Target, a DUF4123 domain-containing protein from Vibrio: TRFAALGNGPVLAEVVSKQTLESVKSHLEMTPSGSLLFTPSSVDMASVAESLRRRLVVQHGKTQAMMRFYEPRKLVSLIGSMTSHQRQQFFPSLTRIQWFDRDWLDASWHMLEQSQNTPSIWDLTPSQTQLMNLISAHWQGVNA

Starting minibinder: MDFYKNDSKETKELVERLKKLKGEDPFDGFDLSRLSGKSPEETRKFFLKLFLKAREKLEKKKK

In silico complex, binder last:
Amino acid sequence: TRFAALGNGPVLAEVVSKQTLESVKSHLEMTPSGSLLFTPSSVDMASVAESLRRRLVVQHGKTQAMMRFYEPRKLVSLIGSMTSHQRQQFFPSLTRIQWFDRDWLDASWHMLEQSQNTPSIWDLTPSQTQLMNLISAHWQGVNA
Amino acid sequence: MDFYKNDSKETKELVERLKKLKGEDPFDGFDLSRLSGKSPEETRKFFLKLFLKAREKLEKKKK
């Protein structure tokens, strides 16, 4: 399933071995269906999984919509539409994401030490949606 | 801390333009890179231009 790529990322990339990581990267180059997610070793897997699960559905006006943030084609626009504070609120358990979208992309940020209230459901505003669409269009056009 | 202190003047100017549109530096403590042989600064400049272009277009639509 598409969520399985999330379940594999943090544990496989962080702990197992360079061999496993290289194998996953080779697979994602050929079939870019997921992303590599990095967490601090002090954060347990159950907390990571729960925080990520909460972001699969976002509030979009009066309705809820699917946000498949693990899909490589979504990440440039998603991350680019956010401030550093917003990225921490959206991904409170992550410090780094790697994904393949025509090239390997590597986004990292510093976690703030203070425990911040993060929303249980992300409010995807019309402004953010428009910005994501514009970023995506520009990103897609770069290799023309 | 000045994340951009070793970056070119052009890259620093792009950051300042983006801050004026958003009110804060979206890349404070944030690094986005490509592995295709481009330097970290070339990558930052590329994405800054890409994100800035999108935000400027959005601001024009609001007018």

Every structure and outcome here comes from prediction, and none from measurement.

## Trial 1: R34D

The predicted effect of the binder mutation R34D, judged against the parent sequence (the best design so far), was a large reduction in binding. R34, on the binder's strand, had formed a salt bridge with target D103 and rested against L105. The variant could not be placed reliably. Aspartate probably suffered from being both shorter and negative near D103.

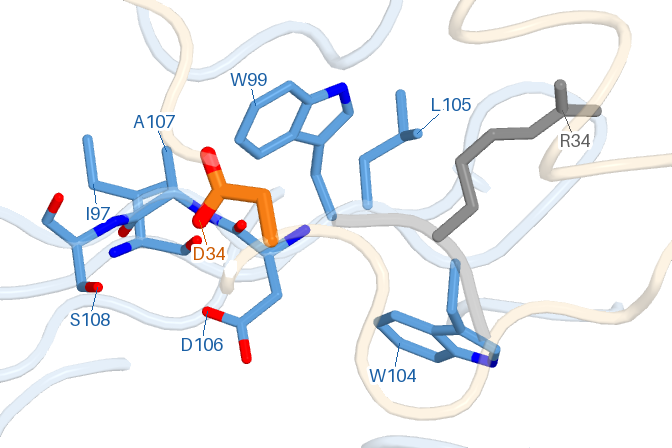
R34D laid onto the parent's pose near target W104, L105 and D106, with the old side chain gray, the new one orange and target residues blue. Here and below, any dashes link polar atoms that lie close in one sampled model; the discussion ignores those that don't recur across predictions.

## Trial 2: L35I

Predicted binding after L35I was about the same. In the loop following the strand, both side chains lay against target W104 and kept the backbone hydrogen bond to it. Isoleucine also reached target L105, without evident benefit.

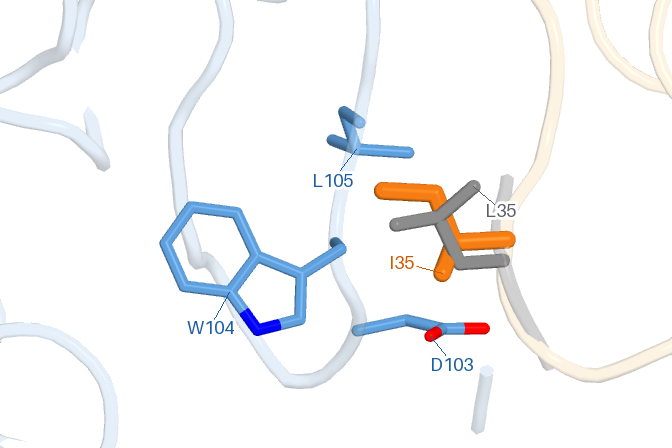
L35I beside target D103, W104 and L105.

## Trial 3: D28Q, F30I, K61E

Together, D28Q, F30I and K61E greatly weakened predicted binding, leaving no dependable pose. Binder F30 had nestled among target I79, R87, A107 and W109, whereas D28 bonded to S84 through its backbone and K61 only grazed L134. Shrinking F30 was a plausible cause, though it was not tested alone.

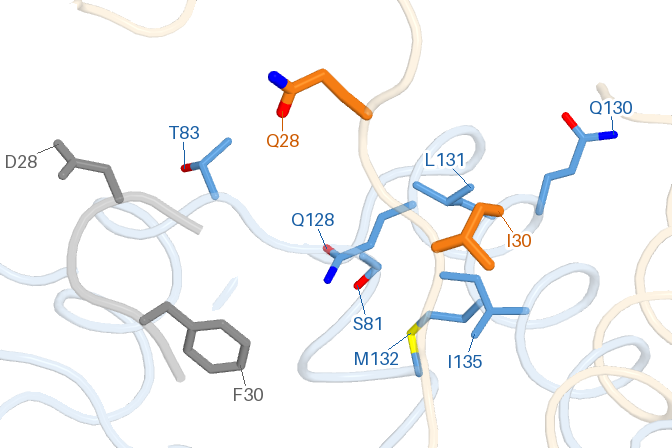
F30I and D28Q laid onto the parent's pose, with target S81, T83, L131 and I135.

## Trial 4: D31S, K57E

The predicted effect of D31S with K57E was an improvement in binding. On the strand, S31 kept the backbone pairing with target S108 and added a hydrogen bond to H110. On the second helix, K57 had leaned against target L134, while E57 hydrogen-bonded to H138. Either new histidine contact could have helped, and both mutations entered the parent sequence.

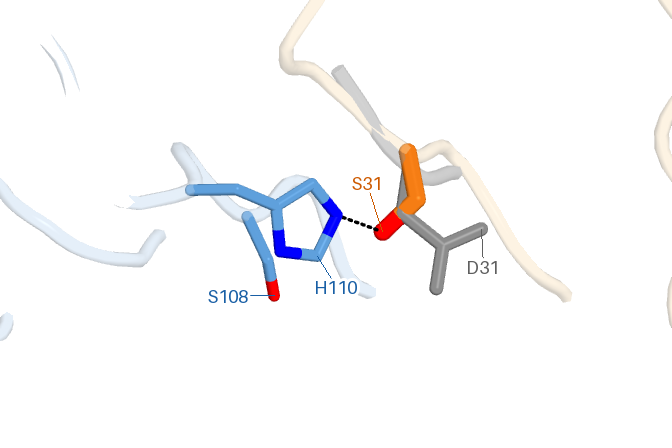
D31S beside target S108 and H110.

## Trial 5: F30M, S31V

Predicted binding after F30M and S31V was essentially unchanged. M30 still met target I79, R87 and W109, though not A107 or S108, suggesting that a flexible hydrophobic chain could replace the ring. V31 kept the backbone pairing but lost target H110, so that hydrogen bond appeared dispensable.

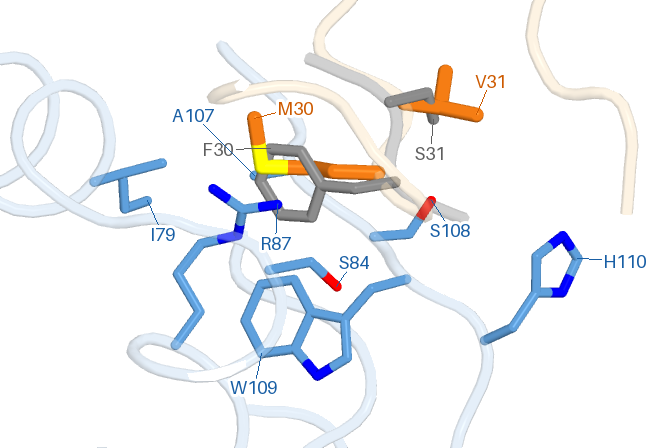
F30M and S31V among target I79, R87, S108, W109 and H110.

## Trial 6: F30H, L35I, F51N

The combination of F30H, L35I and F51N sharply weakened predicted binding, and no trustworthy complex emerged. L35I had been harmless alone. The other mutations put polar groups where phenylalanines had covered largely nonpolar surface: target I79, A107 and W109 for F30, and G80 and I135 for F51. Either substitution could have been responsible.

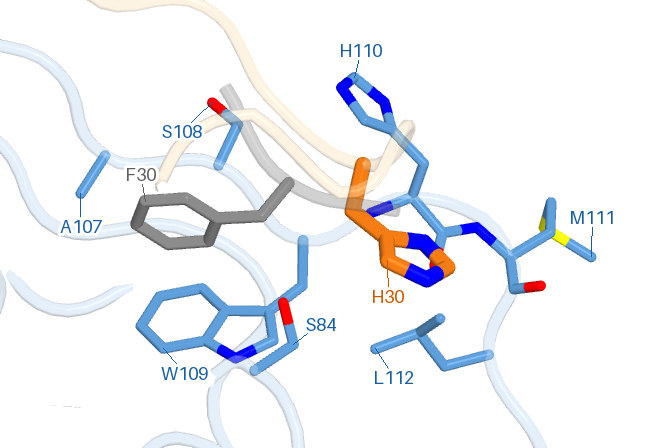
F30H laid onto the parent's pose near target A107, S108 and W109.

## Trial 7: L58M

The effect of L58M on predicted binding was neutral. Near the end of the binder's second helix, L58 had contacted target Q130 and L131. Methionine extended to S127 and L134 as well, but touching more residues was not enough.

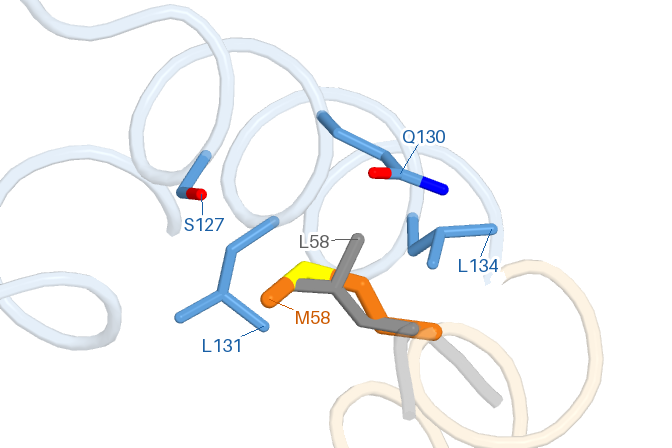
L58M against target S127, Q130, L131 and L134.

## Trial 8: E24A, S33A, F47Y

Binding after E24A, S33A and F47Y was predicted to be weaker. A24 lost the hydrogen bond to target T83, A33 lost the backbone pairing with D106, and Y47 kept W139 but left L105. Binder F30 and S31 also shed contacts. The strand seemed to have loosened, although no single mutation could be blamed.

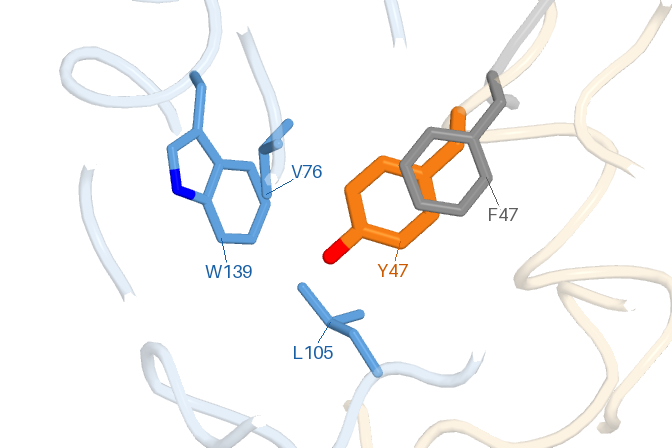
F47Y near target V76, L105 and W139.

## Trial 9: D2P, K12Q, L58F

Combining D2P, K12Q and L58F improved predicted binding, even though binder E24 and R55 lost hydrogen bonds. Positions 2 and 12 had no lasting target contact before or after. F58 added target S127 and L134 to leucine's Q130 and L131. Methionine had reached the same residues without gain, so any benefit here may have come from the broad, rigid ring. The other mutations could also have contributed, and all three were carried forward.

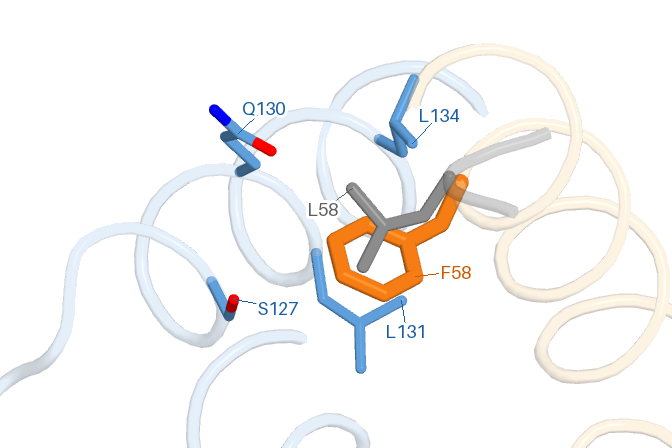
L58F against target S127, Q130, L131 and L134.

## Trial 10: E24M

The predicted effect of E24M was a reduction in binding. Both residues lay against target T83 from the loop before the strand, and the only contact lost was between binder F30 and target S108. The contacts did not clearly explain the decline, though this polar site may suit glutamate better.

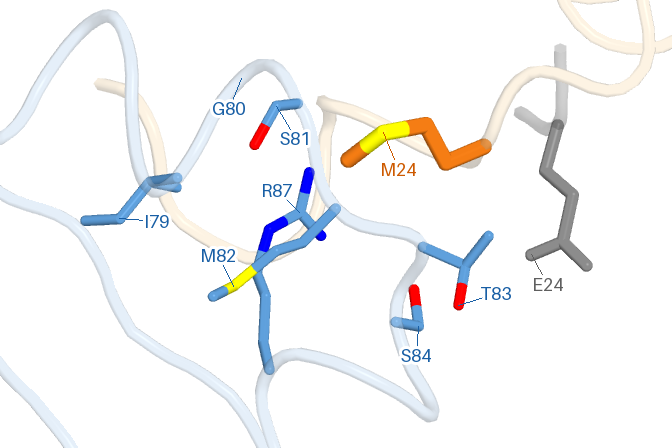
E24M near target T83, S84 and R87.

## Trial 11: E24R, F30Y, F58I

Predicted binding after E24R, F30Y and F58I was much weaker. R24 drew away from target T83, and I58 lost S127. Y30 gave up target I79, A107 and W109, perhaps because its hydroxyl fitted that site poorly. Binder R34 and L35 also lost their bonds to target D103 and W104, suggesting disruption along the strand, whichever mutation began it.

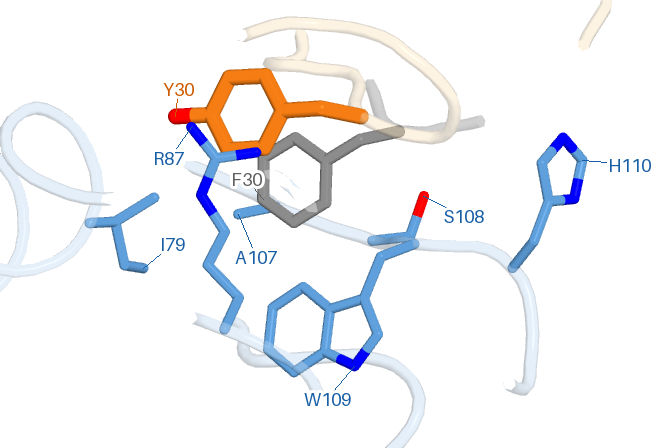
F30Y with target I79, R87, A107 and W109.

## Trial 12: G29P, S33K, R55I

Together, G29P, S33K and R55I weakened predicted binding. P29 touched target H110 but lost glycine's backbone hydrogen bond to it, and nearby binder P26 and D28 lost theirs to target R87 and S84. K33 stayed paired with target D106, while I55, like arginine, only brushed L131. Proline, which restricts the backbone and lacks an amide hydrogen, was the likeliest cause.

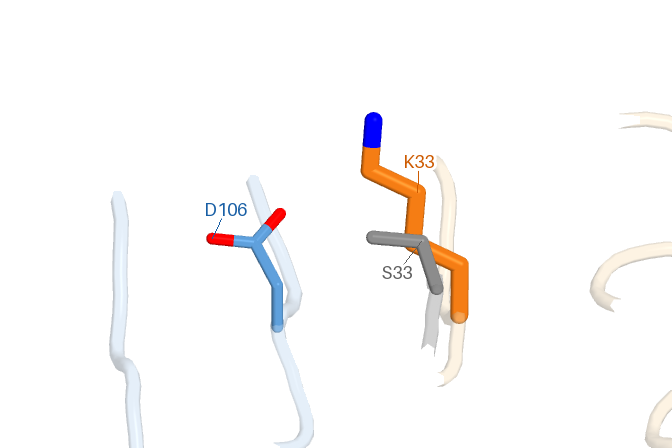
S33K beside target D106.

## Trial 13: D25T, L32K, A54E

The predicted effect of D25T, L32K and A54E was a severe reduction in binding, with no reliable placement. Binder D25 had merely skimmed target S84, but L32 had sat against W99 and A107, and A54 against L134 and I135. Putting charges into these hydrophobic contacts was probably costly, though their separate effects were unknown.

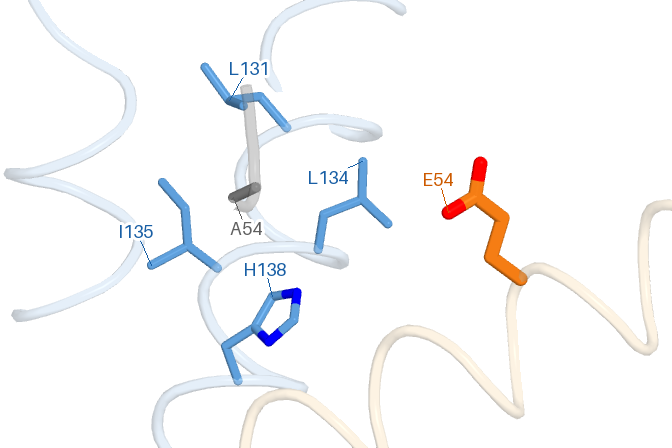
A54E laid onto the parent's pose near target L131, L134, I135 and H138.

## Trial 14: R55Y

Predicted binding after R55Y was stronger. Arginine had by now been making little contact with target L131. Tyrosine settled against it and hydrogen-bonded to the backbone of target G80, restoring contacts seen in the starting design. A rigid ring with a polar tip plausibly held both more steadily. The binder's loop also shifted, with E24 gaining a bond to target S84 as P26 and D28 lost theirs. Y55 joined the parent sequence.

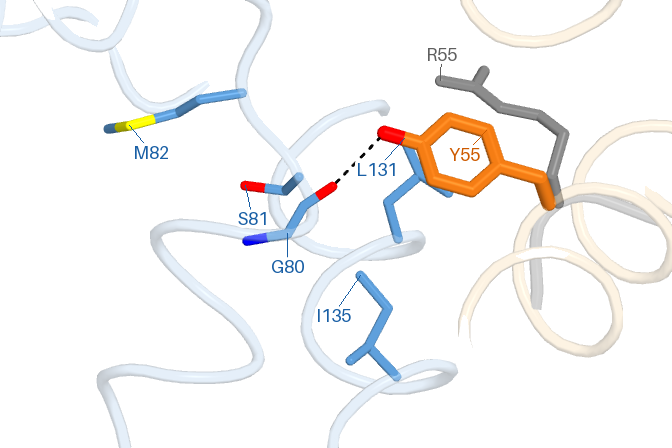
R55Y near target G80, L131 and I135.

## Trial 15: F3L, K22H

F3L with K22H weakened predicted binding. Position 3 went from no regular contact to a glancing one with target H110. K22, on the first helix, had hydrogen-bonded to the backbone of target G80 and M82, despite the positive R87 nearby. The shorter histidine lost those bonds and only grazed T83, a likely cost that gains elsewhere did not offset.

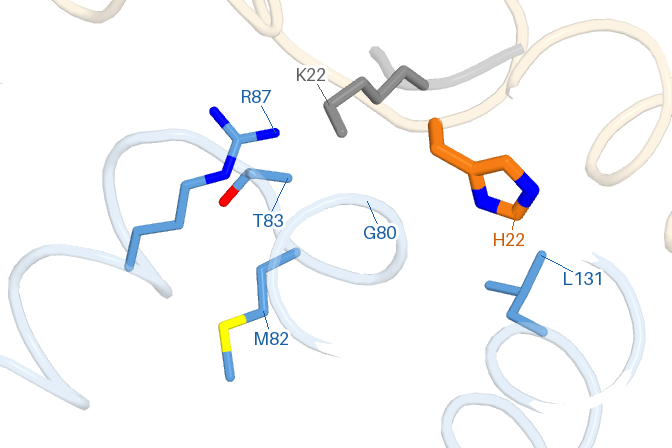
K22H near target G80, M82, T83 and R87.

## Trial 16: F3L, D28E, S33A

The effect of F3L, D28E and S33A on predicted binding was neutral. L3 stayed clear of the target, and E28, like aspartate, scarcely met target S84. A33 kept the backbone pairing with target D106, which evidently did not require serine. This tolerance pointed toward K22H in trial 15, and toward E24A or F47Y in trial 8.

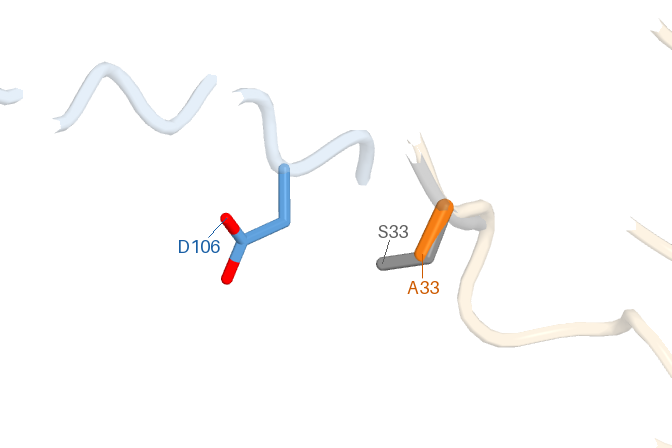
S33A beside target D106.

## Trial 17: F47E

Binding after F47E was predicted to be far weaker. F47, on the second helix, had only lightly touched target L105 and W139 in this parent, and glutamate made no persistent contact. Binder K22, G29 and F30 lost interactions too. The ring may therefore have supported the binder's own fold or positioning, a role poorly suited to a charged residue.

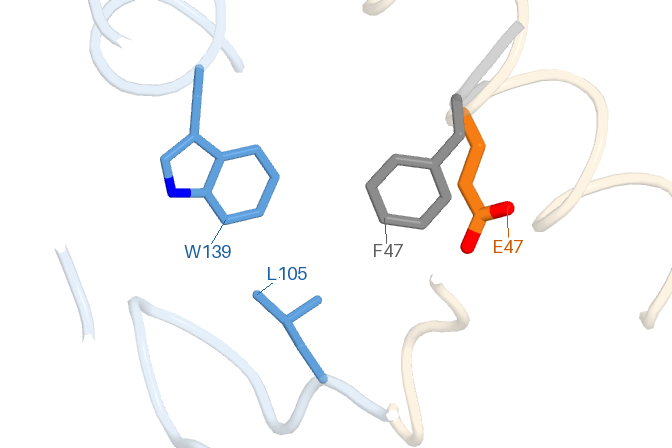
F47E near target L105 and W139.

## Trial 18: A54I

A54I weakened predicted binding. Isoleucine kept alanine's contacts with target L134 and I135 and added H138. Elsewhere, binder P26 gained hydrogen bonds, but K22 lost those to target G80 and M82. The extra bulk may have nudged a closely fitting helix out of position.

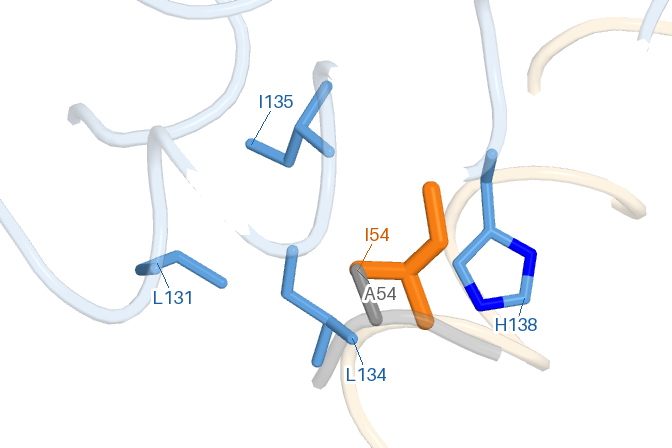
A54I among target L131, L134, I135 and H138.

## The final design

The best design came from trial 14 and carried D2P, K12Q, D31S, R55Y, K57E and L58F. Its interface was modelled with confidence, and its predicted binding was far stronger than the starting design's.

Final sequence: MPFYKNDSKETQELVERLKKLKGEDPFDGFSLSRLSGKSPEETRKFFLKLFLKAYEEFEKKKK

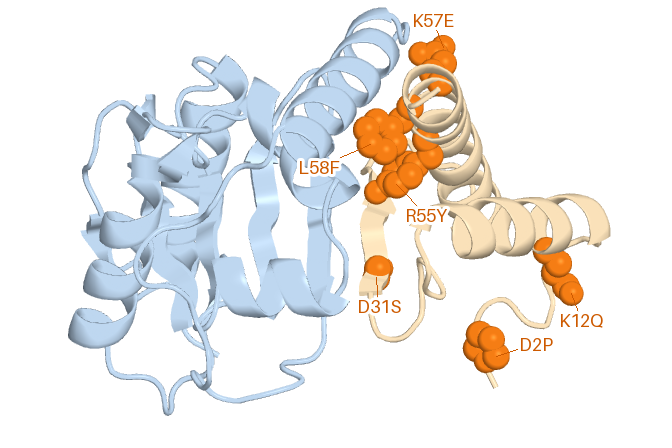
The final complex, with the target pale blue, the binder pale orange and side chains that differ from the start as orange spheres.

The predictions favored a binder whose residues 29 to 35 paired through their backbone with target W104, D106, S108 and H110. Side chains could vary at binder positions 31 and 33, while hydrophobic residues suited 30 (phenylalanine or methionine), 32 (leucine) and 35 (leucine or isoleucine). Ahead of the strand, K22 and E24 supplied polar contacts to the target's G80 to S84 stretch.

The binder's second helix covered target L131, L134, I135, H138 and W139, mainly through F46, L50, F51, A54, Y55 and F58, with F47 apparently in support. The predictions favored a small residue at 54 and tyrosine at 55. E57 beside target H138 and F58 each arrived in improved designs, though neither was tested alone.

The clearest things to avoid were negative charge at binder positions 34 and 47, methionine at 24 and isoleucine at 54. Evidence from combined mutations also argued against histidine at 22, proline at 29, and polar or charged groups at 30, 32, 51 and 54.